# A nanobody against a Leptospira thioesterase domain-containing protein

The target, a thioesterase domain-containing protein from Leptospira: MPEANTQEFAEYFQEQDRFSHKIGYKILSVSPGKSEYEISVDDTFFNPVKIVHGGALFSAMDSSAGAAMAAWIRSSGLKYKFMATASAEIKYRKSVTKGKIRIQSEITNQKRSIVKLHSQAFDEEKNLVAELFSTWVVKLEN

The starting nanobody, numbered sequentially rather than by an antibody scheme: QVQLVESGGGLVQVGGSLRLSCVVSGSDFSLYNVGWYRQAPGKRREMVADISARGRIKYAGSVKGRFTISRDNAKKTSYLQMNNVKPEDTGVYYCRLFGIQEYWGQGTQVTVSS

Predicted complex (target, then binder):
Amino acid sequence: MPEANTQEFAEYFQEQDRFSHKIGYKILSVSPGKSEYEISVDDTFFNPVKIVHGGALFSAMDSSAGAAMAAWIRSSGLKYKFMATASAEIKYRKSVTKGKIRIQSEITNQKRSIVKLHSQAFDEEKNLVAELFSTWVVKLEN
Amino acid sequence: QVQLVESGGGLVQVGGSLRLSCVVSGSDFSLYNVGWYRQAPGKRREMVADISARGRIKYAGSVKGRFTISRDNAKKTSYLQMNNVKPEDTGVYYCRLFGIQEYWGQGTQVTVSS
Repeated sequence: MPEANTQEFAEYFQEQDRFSHKIGYKILSVSPGKSEYEISVDDTFFNPVKIVHGGALFSAMDSSAGAAMAAWIRSSGLKYKFMATASAEIKYRKSVTKGKIRIQSEITNQKRSIVKLHSQAFDEEKNLVAELFSTWVVKLEN
Repeated sequence: QVQLVESGGGLVQVGGSLRLSCVVSGSDFSLYNVGWYRQAPGKRREMVADISARGRIKYAGSVKGRFTISRDNAKKTSYLQMNNVKPEDTGVYYCRLFGIQEYWGQGTQVTVSS
């Protein structure tokens, strides 16, 4: 049922998303239209001036948005033919040098084949460190 | 489109063995976890075993040590080896593909007789 499918889906996504193993972000939860990811900062995340790389934040936030959307599609019973990020705008709010970054994504709007998501990243002090506004295209079978 | 065809079901004596197969077509098999489920008359469909796309395996407690799940990605096939079968193993066995999308087979009957 939904709860068991949610955990099963998170395990699937964590294992099958090979990019997550390369970048190092982790899935904490995935449910229809919502997700929660985490980065535990170490120096492999740093850019040359020793702050967390903006690309690592984008990668984790984009993947988190995709997981939320995929779980929503799965819960709908619809079969998809294609889905991808059509556009995304990230705003970096604060540098991070240590600790954990919590990423939360949720669907904010959906019409036909267009799904809009909002992702937010927080440091351990709960400051907003980045946010991502993304638009996804989903092409369904039939 | 995606099709899952189970085979290998039939009549088997208590304590015997049976091997089920699930052949998948119409998809990239490597994108999916595979599960085997069973349903006895009047009961809910229950998980028996699953194997992830990367080989992680789980079993229901009732079959652990007696059943073995495997997959052959080159043949797009999953197998369920059923050993030391018991009357409670009787039911329709279904193959399930799970990923971003989900697909079920039509099922194959297993009947354990005394």

Every structure and every effect on binding described here was computed, not measured.

## The CDR2 and CDR3 loops

With R54K in CDR2 and G99A in CDR3, the predicted interaction was severely undermined relative to the starting nanobody, our template. R54 had rested against the target's E15 and R18, and the backbone of G99 had hydrogen-bonded to target R74. The mutant could not be placed reliably on the target. Glycine allows backbone angles that alanine disfavors, so CDR3 may have been strained, but either mutation could have been responsible.

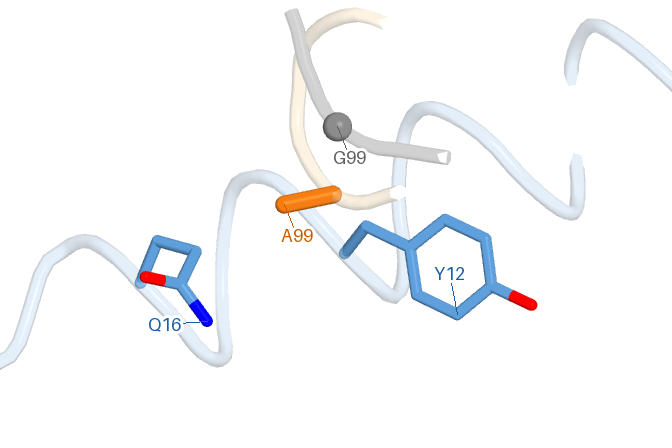
G99A near target Y12 and Q16, with the old side chain in gray, the new one in orange and target residues in blue. Only one of the repeated predictions is pictured each time, with dashes for its possible hydrogen bonds; some don't hold up in repeat predictions, and the text doesn't count them.

The next mutant, S52T with G99S, sharply lowered predicted affinity. In the template, S52 of CDR2 hydrogen-bonded to target E15. Threonine keeps the hydroxyl needed for that, yet no dependable binding mode emerged. Since glycine 99 had again been replaced, suspicion fell on that position, though it was never mutated alone.

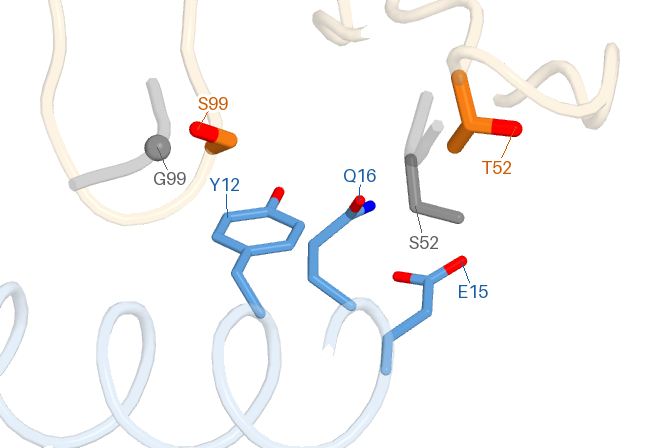
G99S and S52T, shown with target Y12, E15 and Q16.

For the nanobody carrying F98I and Y103R, both in CDR3, modelled association was strongly disfavored relative to the template. F98 had nestled among target E8, F9, Y12 and R74, while Y103 lay against target K79. The mutant's placement was uncertain. Isoleucine lacks the broad face of a ring, and arginine would bring positive charge toward a lysine, so both were plausible liabilities.

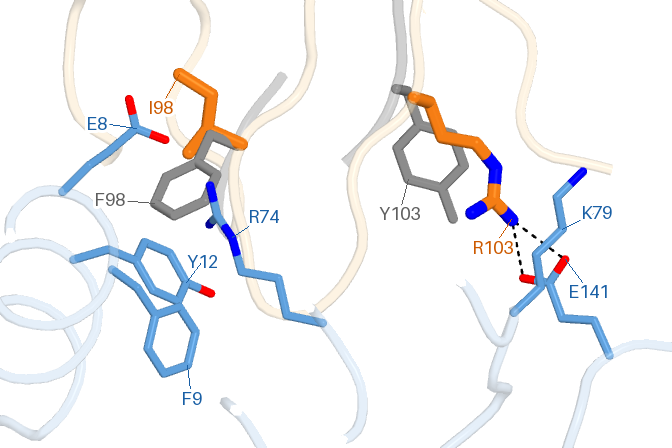
F98I and Y103R with target E8, F9, Y12, R74, K79 and E141.

## Around CDR2 position 54

Owing to R54Y and K58G, the computed interaction was badly weakened, and no trustworthy complex was obtained. Tyrosine removed the positive charge that R54 had held near target R18, which might have been a relief. Glycine, however, deleted the side chain that formed a salt bridge with target E11. The pair could not tell us whether tyrosine itself suited position 54.

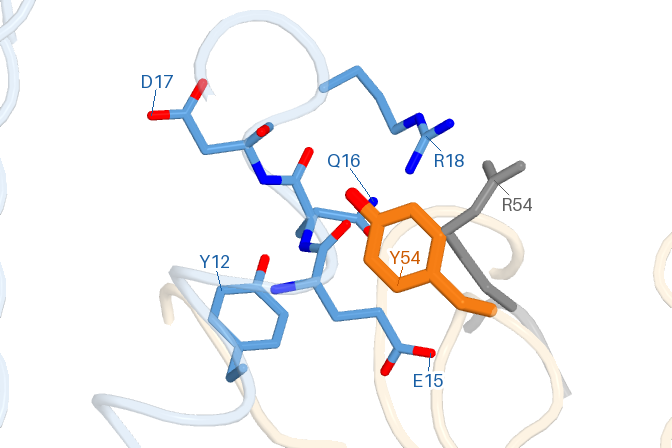
R54Y, laid onto the template's pose, with target Y12, E15, Q16, D17 and R18.

On its own, R54D greatly reduced predicted affinity. Reversing the charge looks attractive next to target R18, but R54 had also touched target E15, and the mutant had no well-defined position. A short aspartate may have sat too near the glutamate without reaching the arginine, while giving up much of the old contact surface.

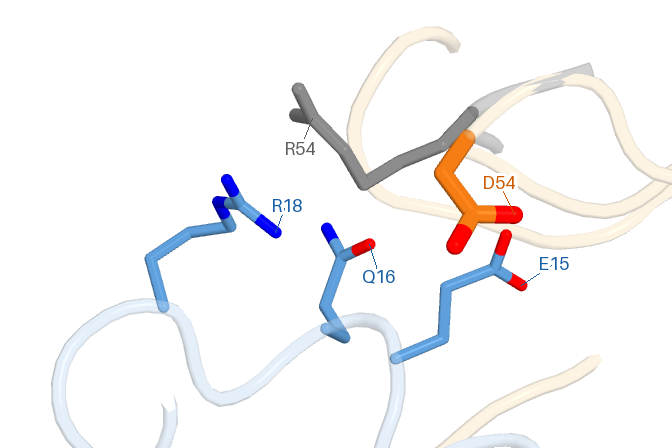
R54D, superposed on the template's pose, beside target E15, Q16 and R18.

With R54K and F98W, predicted association fell far below the template's, again without a credible binding geometry. Lysine preserved the like-charge pairing with target R18. Tryptophan kept position 98 aromatic but may have been too large for the space among target E8, F9, Y12 and R74. R54K had now appeared twice in mutants that lost ground, so the larger ring could not be singled out.

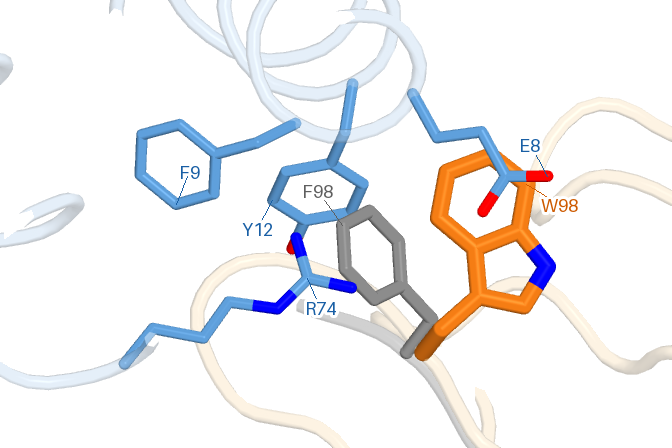
F98W among target E8, F9, Y12 and R74.

Through R54Q and Q101N, the modelled interaction was reinforced, and this mutant became the template. Q54 still leaned on target E15 and now hydrogen-bonded to Q16, with no positive charge facing R18. In CDR3, N101 kept what glutamine had offered: contact with target K79 and Y80, and a hydrogen bond to the Y80 backbone. The nanobody's R56 also settled against target E15, and its Y103 hydrogen-bonded to target E141. Relief of repulsion may have helped, but the credit could not be divided.

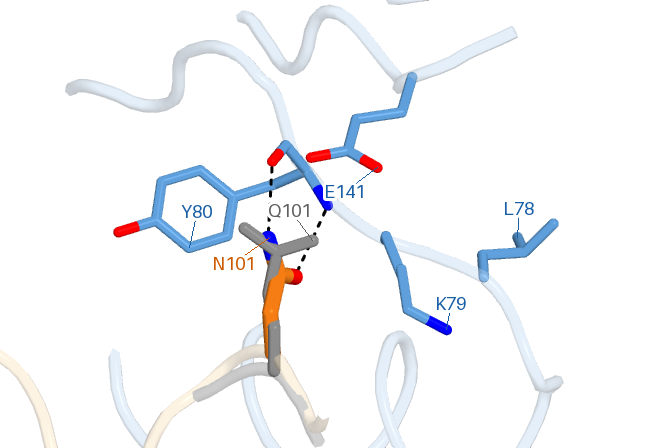
Q101N alongside target L78, K79, Y80 and E141.

## The acidic face and the surroundings of R74

Combining S30Y in CDR1 with S52L in CDR2 cut predicted affinity drastically and left the docking unresolved. In the new template, the backbone of S30 hydrogen-bonded to target Q16, and S52 still bonded to target E15. Leucine cannot donate a side-chain hydrogen bond and would put hydrocarbon against a carboxylate. That seemed the likelier problem, although the bulk of tyrosine at 30 could also have interfered.

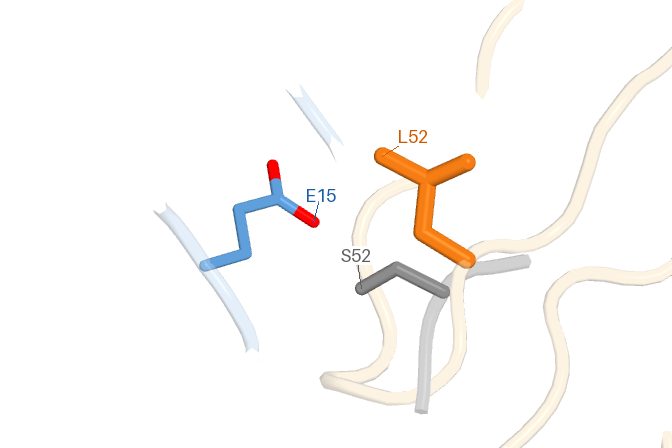
S52L next to target E15.

For the single CDR3 mutant R96D, computed association was heavily disfavored. R96 had formed a salt bridge with target E8 while lying close to target R74, and with aspartate no convincing complex remained. As at position 54, a short acid had replaced an arginine between opposite charges. The bridge to E8 was probably worth more than any relief from R74.

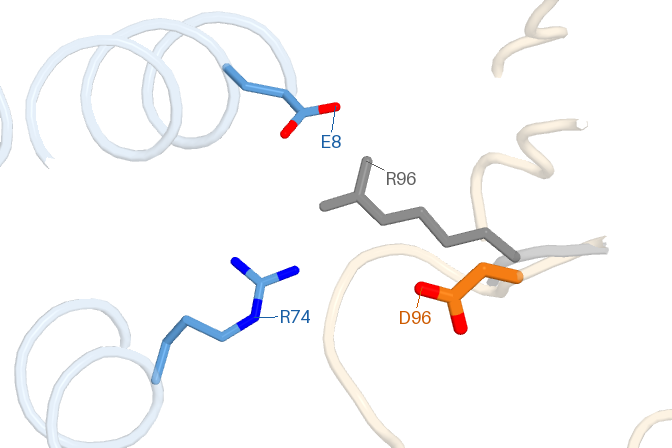
R96D, overlaid on the template's pose, with target E8 and R74.

With S52T and F98Y, the predicted interaction was weakened. T52 kept the hydrogen bond to target E15 and added some packing there. Y98, however, touched only target E8, giving up F9, Y12 and R74. The nanobody's S30 lost its bond to target Q16, while the I100 backbone gained one to target R74. The added hydroxyl may have displaced the ring from its seat. Because this mutant still docked with T52, G99S looked more suspect in the earlier pairing.

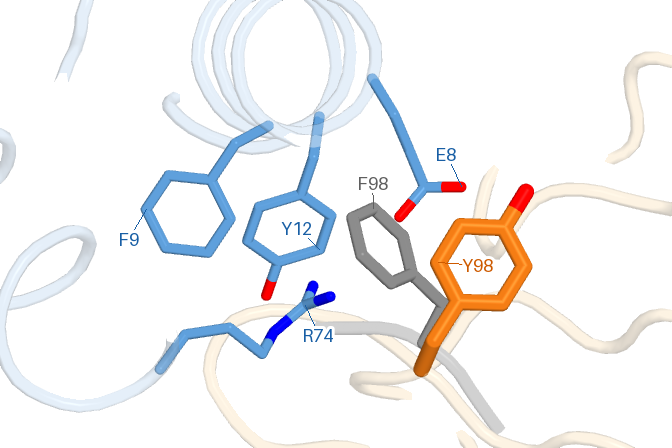
F98Y with target E8, F9, Y12 and R74.

Together, S52N and Q54E lowered modelled affinity. N52 still hydrogen-bonded to target E15, and E54 exchanged glutamine's contacts with E15 and Q16 for a salt bridge to target R18. The nanobody's N33 moved against target Y12, but S30 let go of target Q16, R56 stopped packing against E15, and K58 lost its bridge to E11. The new ion pair may have come at the price of shifting CDR2 along the acidic surface.

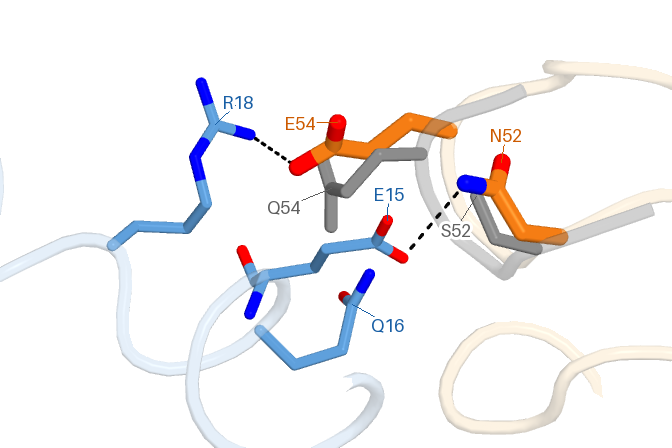
Q54E and S52N near target E15, Q16 and R18.

For the nanobody bearing F98P and E102M in CDR3, predicted association was far less favorable than for the template, and its orientation was indeterminate. Proline removed the ring that had lain among target E8, F9, Y12 and R74, and would also constrain the loop. E102 had rested on target R74 and bonded to K79 through its backbone. Methionine could retain a backbone bond, but offers no charge to complement the arginine.

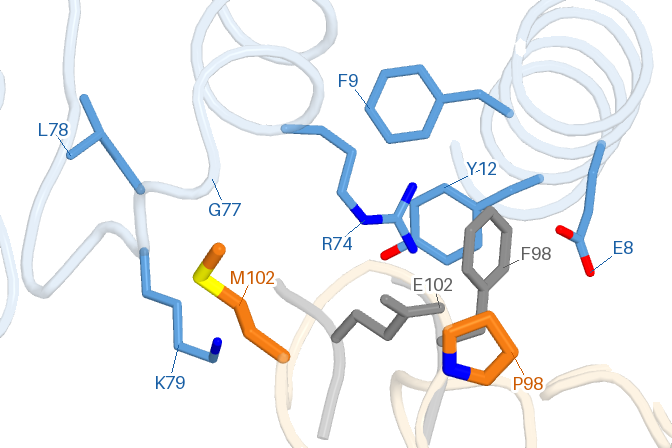
F98P and E102M, laid onto the template's pose, with target E8, F9, Y12, R74, L78 and K79.

## CDR1, the hydrophobic patch and neighboring contacts

As a result of L31T in CDR1 and I100V in CDR3, the computed interaction was greatly undermined. T31 preserved the backbone hydrogen bond to target Y12. V100 touched the same target residues as isoleucine, F13, A70, Y80 and M83, and added a backbone bond to R74. Elsewhere, the nanobody's S30 and R56 lost their respective contacts with target Q16 and E15. These modest changes hardly explained so large a drop, though valine may have filled the patch less completely.

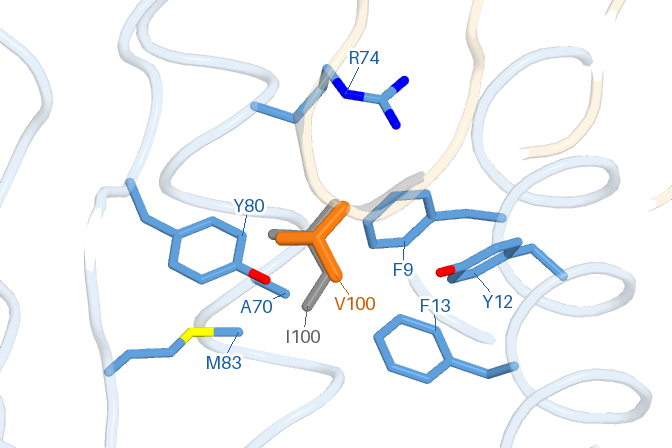
I100V with target F9, Y12, F13, A70, R74, Y80 and M83.

The lone CDR1 mutation N33V raised predicted affinity and was carried into the template. Like asparagine, valine only grazed target Y12. The nanobody's I100 traded target F13 for F9, while Q54 lost its bond to target Q16 and R56 its packing against E15. The gain belonged to this mutation, but the contacts did not account for it. A small nonpolar side chain may have supported the neighboring loops better.

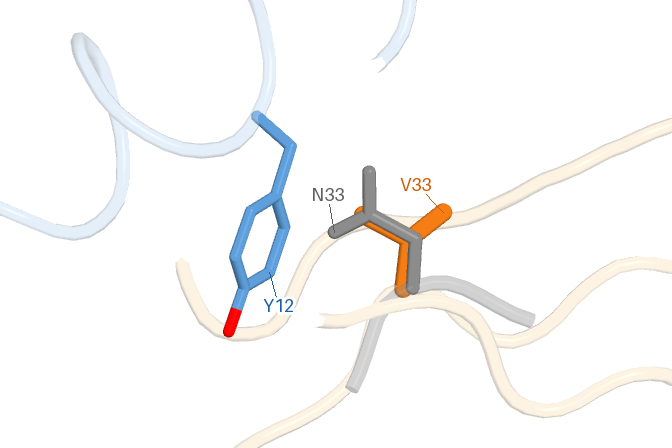
N33V beside target Y12.

For the mutant with S30T and Q54Y, modelled association was favored over the template, which it replaced. T30 kept the backbone bond to target Q16. Where Q54 had by now been touching target E15 and R18, Y54 spread across E15, Q16 and R18. The nanobody's R56 also came to lie against target E11 and E15, gaining a salt bridge to E11. A neutral ring plausibly suited this patch of mixed charge, although T30 may have contributed. In hindsight, K58G was the likelier liability when tyrosine was first tried.

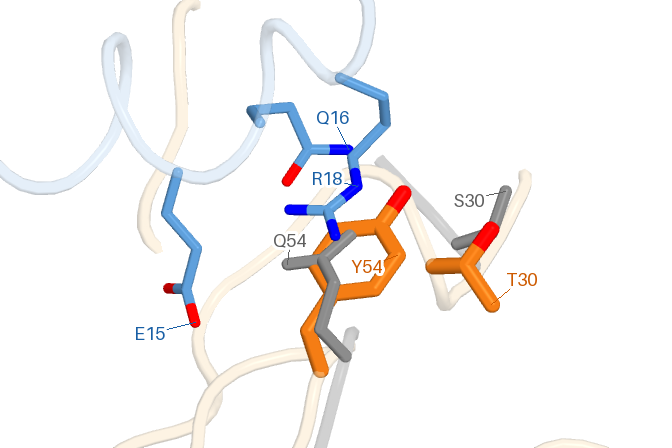
Q54Y and S30T with target E15, Q16 and R18.

With the reversion N101Q, the predicted interaction was undermined. Glutamine still touched target K79 and Y80, but it lacked asparagine's hydrogen bond to the Y80 backbone. The nanobody's E102 and Y103 also lost their holds on target K79. Glutamine had made the Y80 bond in the starting design, so the shorter amide seemed to fit better in this particular template, perhaps by keeping the adjoining CDR3 residues in register.

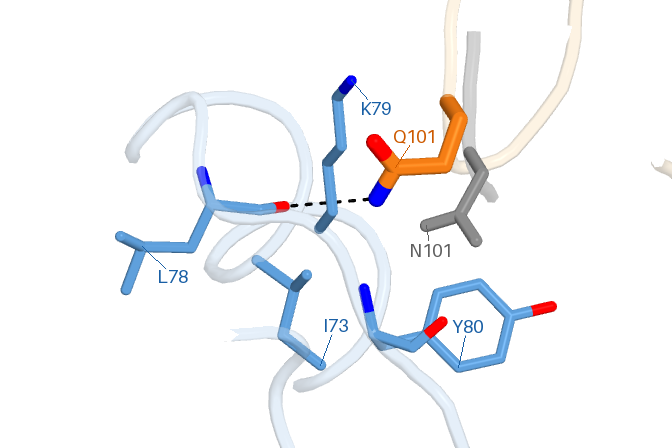
N101Q near target I73, L78, K79 and Y80.

Introducing K58Y and I100E steeply lowered computed affinity, leaving no reliable model of the complex. Tyrosine could not replace the salt bridge between K58 and target E11. Glutamate put a charge where I100 had sat among target F9, A70, Y80 and M83, and shedding water to enter such a nonpolar site is usually costly. Either change might have been enough.

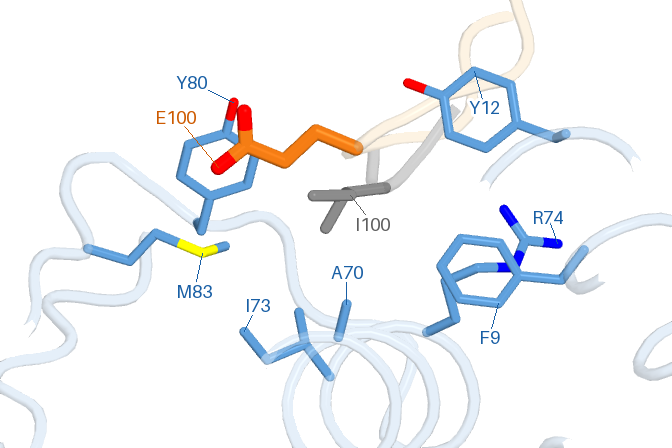
I100E, superposed on the template's pose, with target F9, Y12, A70, I73, R74, Y80 and M83.

For the V33I mutant, predicted association was about on par with the template, which was retained. The longer isoleucine made proper contact with target Y12, which valine had only brushed. However, the nanobody's R56 lost both its packing and its salt bridge with target E11, and the two effects may have cancelled.

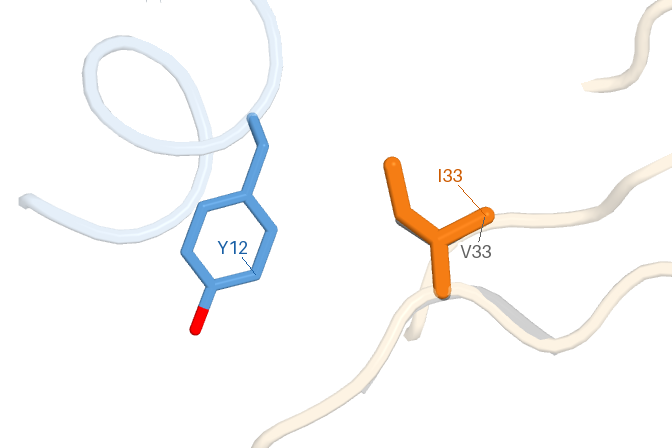
V33I next to target Y12.

## The interface as a whole

The best design carried S30T, N33V, R54Y and Q101N. It was predicted to bind far better than the starting nanobody, with a confidently modelled interface.

Its sequence: QVQLVESGGGLVQVGGSLRLSCVVSGSDFTLYVVGWYRQAPGKRREMVADISAYGRIKYAGSVKGRFTISRDNAKKTSYLQMNNVKPEDTGVYYCRLFGINEYWGQGTQVTVSS

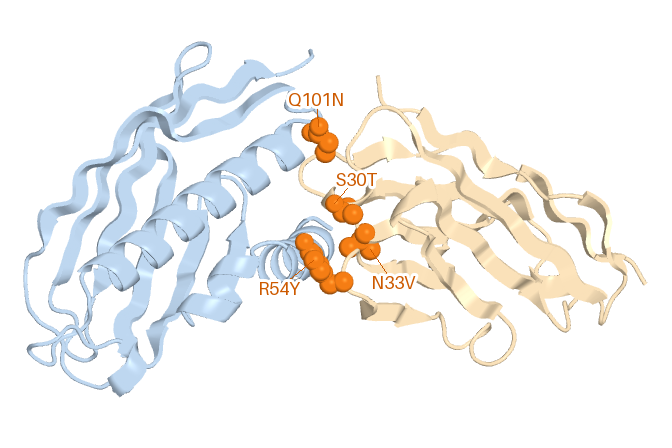
The final complex, with the target in pale blue, the nanobody in pale orange and the side chains that differ from the start as orange spheres.

The predictions favored a nonpolar CDR3 core, with F98 among target E8, F9, Y12 and R74, and I100 against target F9, A70, Y80 and M83. Between them, G99 bonded to target R74 through its backbone. Every mutant that altered one of these three lost ground, although each also carried a second mutation. Further along the loop, the models preferred the short amide N101 for the target's Y80 backbone, and retained E102 and Y103 against target R74 and K79.

The target's acidic face was best met by basic side chains, with R96 for E8, K58 for E11 and R56 for E11 and E15, and by a small hydrogen-bond donor, S52, for E15. The mixed patch of target E15, Q16 and R18 favored a neutral residue at nanobody position 54, with tyrosine in the best design. In CDR1, T30 and L31 held target Q16 and Y12 through their backbones, and valine or isoleucine suited position 33.

The predictions argued most directly against aspartate at 54 or 96, even with a target arginine nearby. Less directly, they argued against giving up K58, replacing G99, changing the ring at 98, or putting a smaller or charged residue at 100.